Biochemist: The target is dihydropyrimidine dehydrogenase [NADP(+)]-like, or one domain of it, and the binder is a 63-residue miniprotein.

Target sequence: MGIPQIRNPELPPANEMPEIYHAPIALIGCGPASISCGSFLARLGYDNITIFEKQMWIGGLSTAEIPQFRLPYEVVKFEIDLMKDLGVKVICEKGLGVDGMTLTSLKEEGFKAVFIGI

Starting binder sequence: EEDEEERLFEVFFAMAVFFFPKRGGNFKNAKVVFFDDGDGDRILNAEEIARAAREFLRRRRRQ

Predicted structure:
Amino acid sequence: MGIPQIRNPELPPANEMPEIYHAPIALIGCGPASISCGSFLARLGYDNITIFEKQMWIGGLSTAEIPQFRLPYEVVKFEIDLMKDLGVKVICEKGLGVDGMTLTSLKEEGFKAVFIGI
Amino acid sequence: EEDEEERLFEVFFAMAVFFFPKRGGNFKNAKVVFFDDGDGDRILNAEEIARAAREFLRRRRRQ
């Protein structure tokens, strides 16, 4: 069950999956818990997963002048790139409390579930 | 079509949390919100998620 590499090849094509697998799923924060959860769900065939991250650290982290921080960043970036290859979307500068985003607004947008991984 | 997907979704979330060890974060504060069309939105904390995963696995083993 390590880091997911591919969507389960035994699953039907996405357009033949039950409709619930296309239901929007929101994951709040691009930390280890969200990466693990999103990757796991994507391997199972859920193809409408979005991570909302308040910072701009996806591909644009500007803390490279702090060497100790750089090592964890490269590991996290690698895992995020694998997750994105599974079809999980990441939207930076968004999150609960940003630009009016609330659990209610996410429900109104049609999300079926919200994971808050801190 | 009604509750079936919500139950599967909840189970798969619980398995995701249960099978992926913490990676240096504080998982104790994790929460999952499941939206329902009616008046039944559900919020699960980390302990409730772990309990649901253990219960699911317990039932699968008895088959």
């Amino acid at each position: 069950m390590g880091i997911p590499q591919i969507r389960n090849p035994e699953l039907p094509p996405a357009n033949e999956m039950p409709e619930i697998y296309h239901a929007p799923i929101a994951l709040i924060g691009c930390g280890p818990a969200s990466i693990s959860c999103g990757s796991f769900l994507a391997r199972l065939g859920y193809d409408n997963i979005t991570i909302f991250e308040k910072q701009m650290w996806i591909g644009g982290l500007s803390t490279a002048e702090i060497p100790q921080f750089r090592l964890p960043y490269e590991v996290v970036k690698f895992e995020i790139d694998l997750m994105k290859d599974l079809g999980v979307k990441v939207i930076c500068e968004k999150g609960l409390g940003v630009d009016g985003m609330t659990l209610t607004s996410l429900k109104e947008e049609g999300f079926k579930a919200v994971f808050i991984g801190i | 079509e009604e509750d079936e997907e919500e139950r599967l979704f909840e189970v798969f979330f619980a398995m995701a949390v249960f099978f992926f060890p913490k990676r240096g974060g504080n998982f104790k504060n994790a929460k999952v919100v499941f939206f329902d069309d009616g008046d039944g939105d559900r919020i699960l904390n980390a302990e409730e998620i772990a309990r649901a995963a253990r219960e699911f696995l317990r039932r699968r083993r008895r088959q």

Structures and rankings alike are computed here, a model's estimate of binding and not a measurement. Round one combines V11A + F18A + F19L, all on the binder's first helix. What happens?

Structural biologist: The triple mutant ranks better than the starting design and becomes the parent sequence. Val11, Phe18 and Phe19 had no steady contact with the target. Now Ala11 packs against target Tyr46, Ala18 against Phe40 and Leu19 against Ser36. Binder Phe12 also reaches target Leu41, while Phe34 loses Ala113. Perhaps the smaller side chains let the helix sit closer, though the three changes can't be separated.

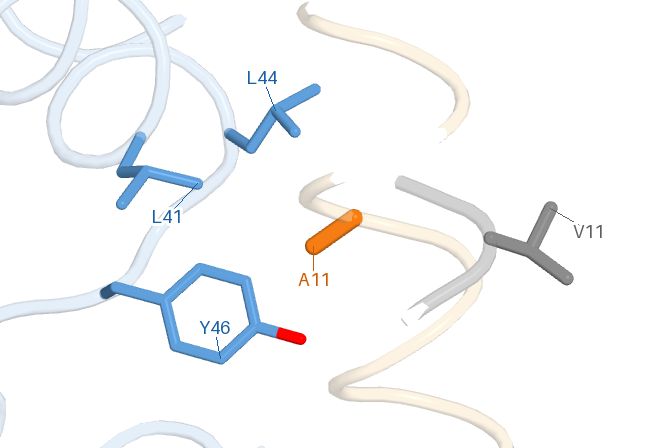
V11A beside target Leu41, Leu44 and Tyr46, with the old side chain in gray, the new one in orange and the target's residues in blue. Only one of the repeated predictions is pictured each time, with dashes for its possible hydrogen bonds; the text counts only contacts that most of the models share.

Biochemist: The next round is R7E + A14L + V33A. Positions 7 and 14 are on helix 1, and 33 is on the first strand. Does the charge reversal matter?

Structural biologist: The prediction barely moves, so the parent sequence stays. Glu7 still packs on target Ile20, but a hydrogen bond from its side chain to Tyr21 replaces one from Arg7's backbone to Tyr46. Leu14 keeps Phe40. Ala33 keeps both Leu103 and the backbone pairing with Val114, which doesn't depend on the side chain.

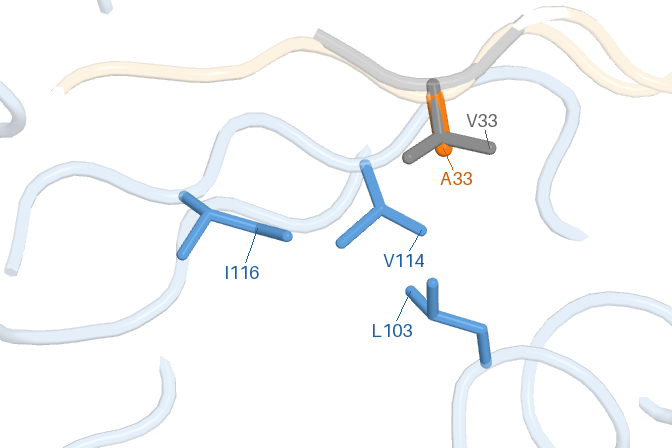
V33A, with target Leu103, Val114 and Ile116.

Biochemist: Now A14R + A30M + V32I + D36S: helix 1, a loop, the first strand and the loop after it.

Structural biologist: This one comes out ahead, and all four mutations pass into the parent sequence. No contact partner changes. Arg14 lies against target Phe40, Met30 and Ile32 against Phe115, and Ser36 keeps its backbone hydrogen bond to Lys107. A plausible reason is that the bulkier Met30 and Ile32 cover more of the greasy Phe115, but nothing isolates them from the other two.

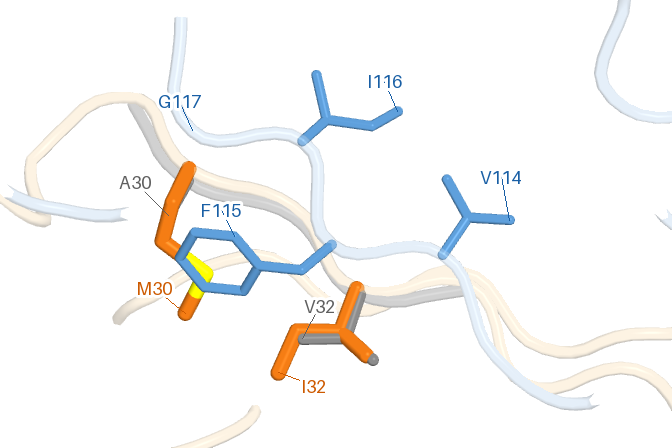
A30M and V32I, with target Val114, Phe115, Ile116 and Gly117.

Biochemist: Next, R7H + L19V on helix 1, with K31T and I43T on the first and second strands.

Structural biologist: The combination ranks worse, and the parent sequence is kept. His7 holds target Ile20 and Tyr21. Val19 keeps Ser36 but loses Phe40, as might be expected of a shorter side chain. Thr31 preserves the backbone pairing with Ile116, and position 43 touches nothing before or after. Nearby, binder Asn26 lets go of Pro32 and Ala33, and Phe27 lets go of Phe115.

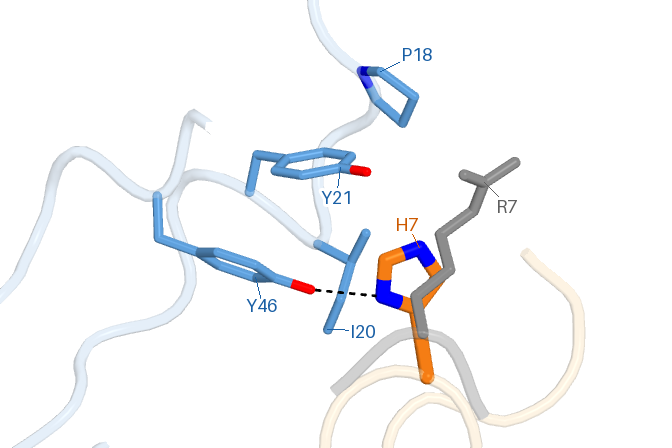
R7H, with target Pro18, Ile20, Tyr21 and Tyr46.

Biochemist: Three loop positions come next: R23Q + F27W + D41W. Two of them gain a large aromatic ring.

Structural biologist: It comes out behind, so the parent sequence stands. Trp27 keeps target Ala33 and Phe115 and adds Ser36, while Trp41 spreads over Leu103, Thr104 and Lys107. But Asp41 had a salt bridge with Lys107, which an uncharged ring can't replace, and Gln23 loses Arg23's hydrogen bond to Ser36. Those lost polar contacts may outweigh the added packing.

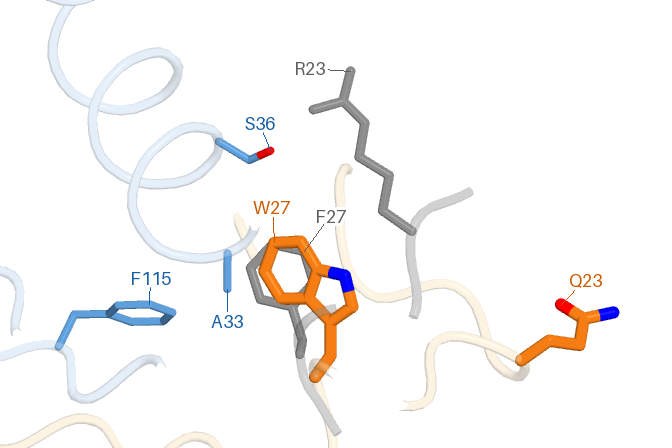
F27W and R23Q, with target Ala33, Ser36 and Phe115.

Biochemist: Then N29G in a loop, paired with K31T on the first strand.

Structural biologist: The pair ranks worse and is dropped. Residue 29 only grazes the target, and Gly29 keeps a trace of contact with Ile118. Thr31 retains the backbone pairing with Ile116 and even packs on it. The visible losses are elsewhere: Arg23's bond to Ser36, and Asn26's packing on Pro32 and Ala33. The contacts at the mutated positions don't explain the drop.

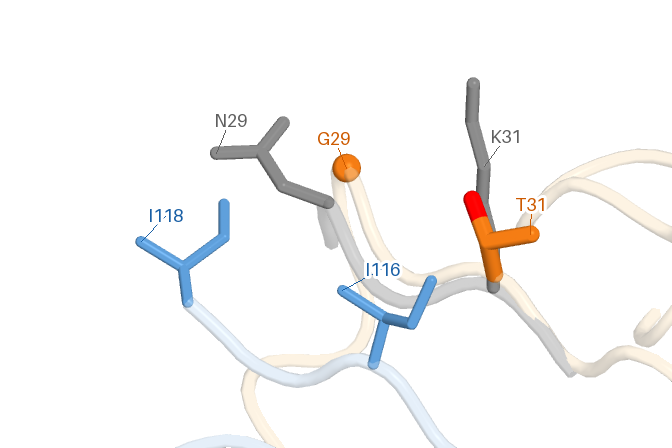
K31T and N29G, with target Ile116 and Ile118.

Biochemist: What about R14W + V33F + F35W, which puts larger aromatics on helix 1, the first strand and the loop after it?

Structural biologist: That set falls behind the parent sequence, which remains in place. Trp14 hardly meets target Phe40, where Arg14 had packed. Phe33 adds Ile116 to Leu103, and Trp35 keeps every partner Phe35 had. Even so, binder Arg7 loses Ile20 and Ser36 loses its bond to Lys107. Perhaps the extra bulk fits only by disturbing its neighbors.

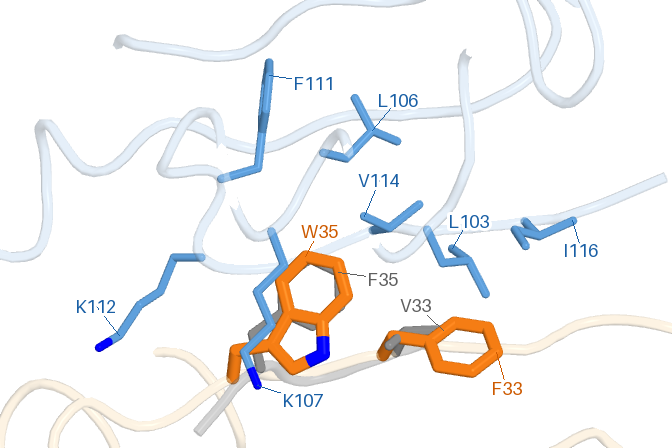
F35W and V33F, with target Leu103, Leu106, Lys107, Phe111, Lys112, Val114 and Ile116.

Biochemist: Round eight is A11L on helix 1 with R23D, F27S and D41Q in loops.

Structural biologist: It ranks far worse, and the parent sequence carries on. Leu11 itself gains contacts, touching target Ile25 and Leu41 as well as Tyr46. The three loop positions all come loose: Asp23 loses Ser36, Ser27 loses Ala33 and Phe115, and Gln41 loses Lys107 altogether. Ser27 is small and polar, a likely poor substitute for Phe on a greasy patch, but the blame can't be divided.

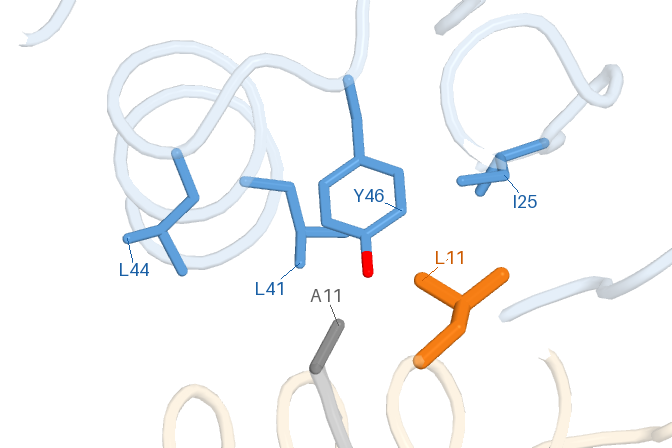
A11L, with target Ile25, Leu41, Leu44 and Tyr46.

Biochemist: N29G returns, this time with A53V on the second helix.

Structural biologist: The result is about level with the parent sequence, so nothing is carried forward. Gly29 still brushes target Ile116 and Ile118, and residue 53 touches nothing either way. Arg23 and Asn26 lose the same contacts as in the earlier N29G round, so those losses alone need not be costly. That hints that K31T was the weaker partner there, though A53V could be compensating.

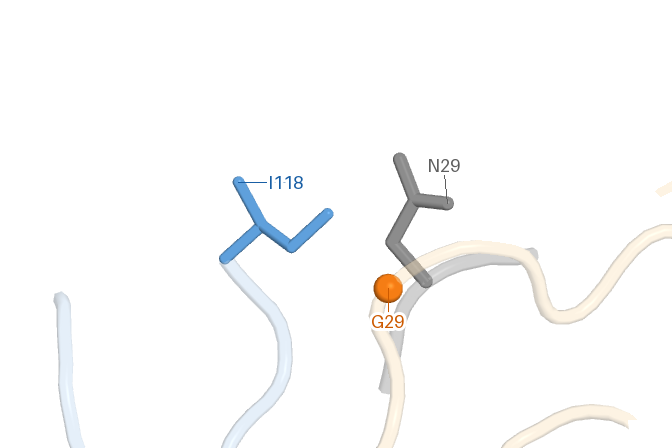
N29G, with target Ile118.

Biochemist: Now L19Y + M30Q + F35Y, on helix 1 and in two loops. Each adds a polar group.

Structural biologist: This ranks worse, and the parent sequence holds. Tyr19 keeps target Ser36 and Phe40. Gln30 touches Ala33, Phe115 and Gly117, but it is a polar side chain on a largely hydrophobic patch. Tyr35 gives up packing on Leu103 and Leu106 for a side-chain hydrogen bond to Leu103's backbone. Any of the three could be responsible.

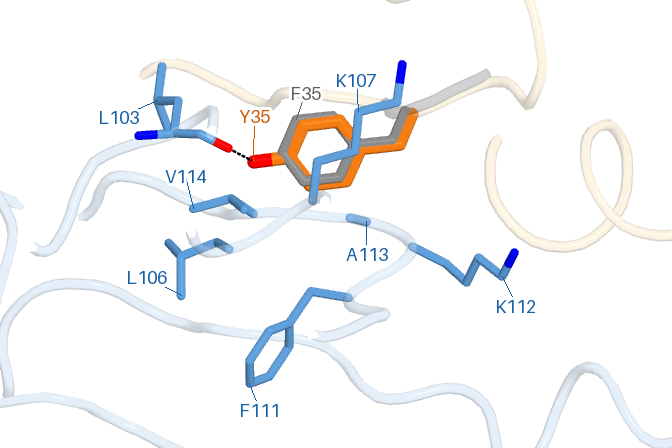
F35Y, with target Leu103, Leu106, Lys107, Phe111, Lys112, Ala113 and Val114.

Biochemist: And A11Y + M15I on helix 1, with N26I in the loop?

Structural biologist: A large drop in the prediction; the parent sequence is unchanged. Tyr11 packs on target Leu44 and Tyr46, and Ile15 trades Cys37 for Leu41 while keeping Phe40. Ile26 loses Pro32 and Ala33 entirely, and binder Phe27 loses Phe115. Tyr11 may be too large for a spot where Ala sits well, but the mutations came together.

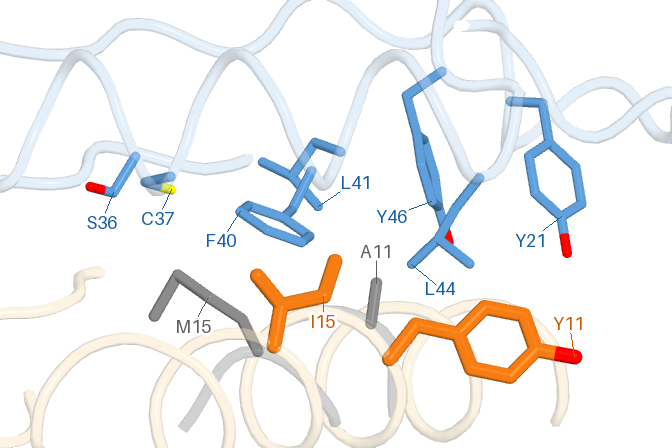
M15I and A11Y, with target Tyr21, Ser36, Cys37, Phe40, Leu41, Leu44 and Tyr46.

Biochemist: Next is R14W + F35E + D41W, one helix position and two loop positions.

Structural biologist: Far worse again, and the parent sequence stays. The model doesn't settle on a believable binding arrangement, so there are no new contacts to read. In the parent sequence, Phe35 packs on target Leu103, Leu106 and Phe111, among others. A charged Glu is a likely misfit there, and D41W also removes the negative charge facing Lys107.

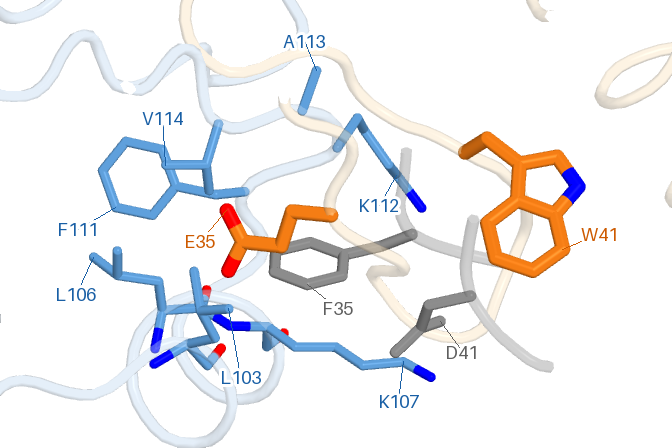
F35E and D41W, laid onto the earlier design's pose, with target Leu103, Leu106, Lys107, Phe111, Lys112, Ala113 and Val114.

Biochemist: Then F12K + M15A on helix 1, with K31I + F34M on the first strand.

Structural biologist: It comes out behind, leaving the parent sequence as it was. Phe12 had packed on target Cys37, Leu41, Ala113 and Phe115; Lys12 has only a hydrogen bond to Tyr21. Ala15 reaches nothing, where Met15 had held Cys37 and Phe40. The binder shifts on the surface, plausibly because this greasy anchor is gone. Ile31 keeps its backbone pairing, and Met34 still packs on Ala113.

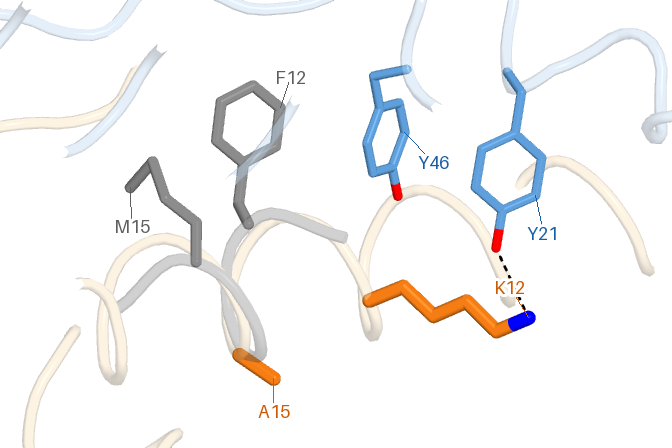
F12K and M15A, with target Tyr21 and Tyr46.

Biochemist: A smaller set follows: A11M on helix 1 and F27Y in the loop.

Structural biologist: The double mutant ranks worse and isn't adopted. Met11 loses target Tyr46, and Tyr27 loses Ala33 and Phe115. Binder Leu8 and Ala18 lose partners too. Met is much bulkier than Ala, so crowding at position 11 is one possible reason, but F27Y may share the cost.

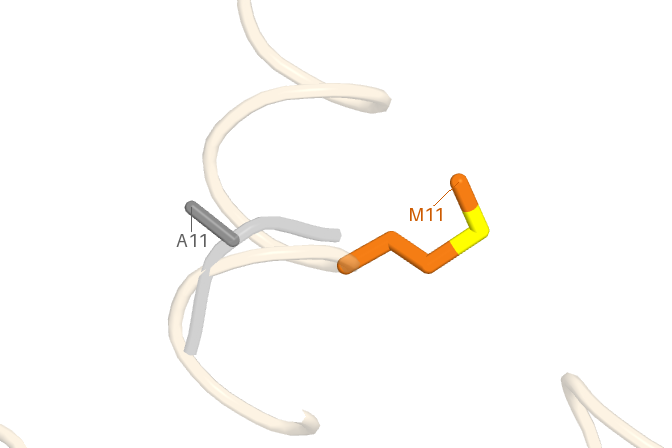
A11M, with no target residue close enough to be drawn.

Biochemist: How does R7Q + F27G + V33Q + F35L do?

Structural biologist: Far worse than the parent sequence, which is retained. Once more no trustworthy arrangement emerges, so the new contacts can't be described. The mutations strip both aromatic rings, at 27 and 35, and put a polar Gln where Val33 meets target Leu103. Losing that much hydrophobic surface probably hurts, but the shares are unknown.

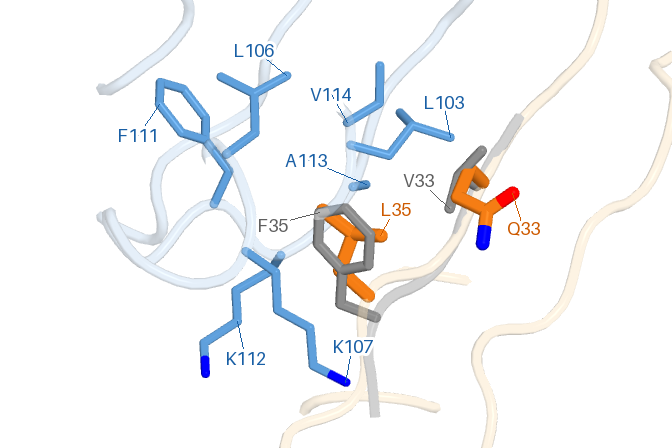
F35L and V33Q, with target Leu103, Leu106, Lys107, Phe111, Lys112, Ala113 and Val114.

Biochemist: F35Y comes back, now with E4R and R14M on helix 1.

Structural biologist: No real change, so the parent sequence remains. Arg4 still packs on target Ile20 and removes a like charge near Glu19. Met14 keeps Phe40. Tyr35 makes the same exchange as before, less packing for a hydrogen bond to Leu103's backbone. It seems tolerable in this company, which shifts some suspicion for the earlier loss to L19Y or M30Q.

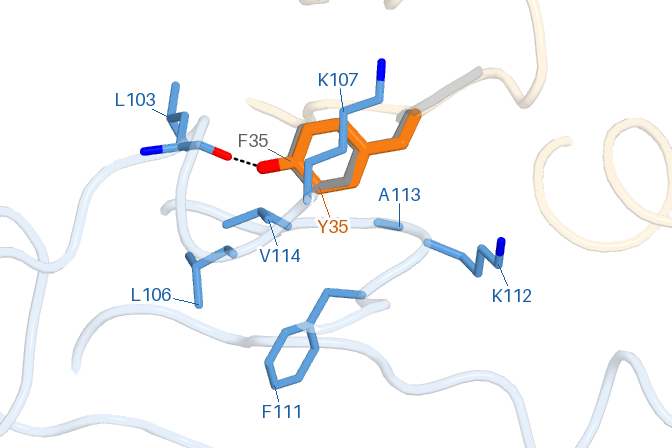
F35Y, with target Leu103, Leu106, Lys107, Phe111, Lys112, Ala113 and Val114.

Biochemist: And E1S at the start of the chain, with G25I in the loop after helix 1?

Structural biologist: This pair comes out ahead and is carried forward. Residue 1 touches nothing before or after. Gly25 had no contact either, but Ile25 packs on target Pro32 and Ala33, taking over from Asn26. Arg23's bond to Ser36 is lost as well. The new hydrophobic contact is the likeliest source of the gain.

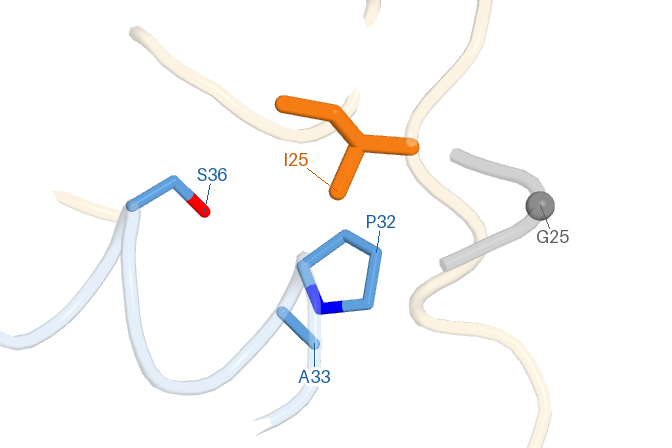
G25I, with target Pro32, Ala33 and Ser36.

Biochemist: So which sequence ends up on top?

Structural biologist: That last one, and it ranks far better than the starting design in the prediction.

Final binder sequence: SEDEEERLFEAFFRMAVALFPKRGINFKNMKIVFFSDGDGDRILNAEEIARAAREFLRRRRRQ

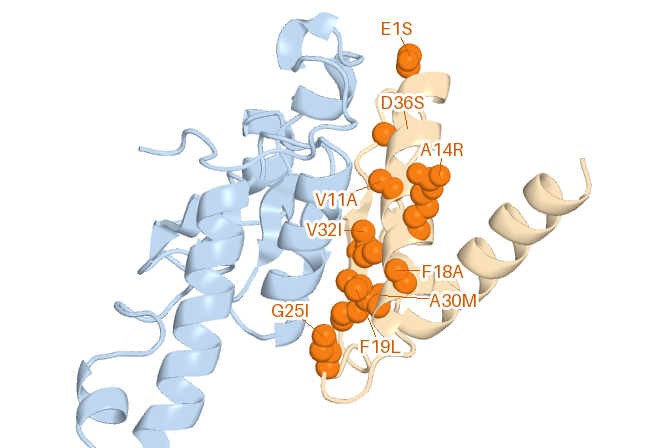
The whole final complex, with the target in pale blue, the binder in pale orange and the side chains that differ from the start as orange spheres.

Biochemist: What does this target want from a binder?

Structural biologist: The predictions favor a greasy helix face, a paired strand and a few well-placed charges. On helix 1, Phe12 and Met15 fill the hydrophobic patch around target Cys37, Phe40, Leu41 and Phe115, and sets that replaced them fell behind. Position 11 favors small Ala beside Tyr46; Leu, Tyr and Met all appeared in losing sets. Position 14 accepts Leu, Arg or Met against Phe40, but Trp was in two losing sets. Leu19 also suits Phe40.

In the loops, Ile25 covers Pro32 and Ala33, and Phe27 covers Ala33 and Phe115. Every replacement tried at 27 came in a losing set. Met30 and Ile32 add hydrophobic cover over Phe115.

On the strand, the backbones of Lys31 and Val33 pair with Ile116 and Val114. Ala33 is tolerated, while Phe33 and Gln33 were in losing sets. Phe35 wants to be aromatic and not too large: Tyr can be neutral, while Trp, Leu and Glu sat in sets that lost. Asp41 should keep its negative charge facing Lys107.

What to avoid, then, is polar or charged side chains on the hydrophobic patches, bulk at position 11, and loss of the acid at 41. Most of these lessons come from mutations made together, so each is a lead to test one change at a time.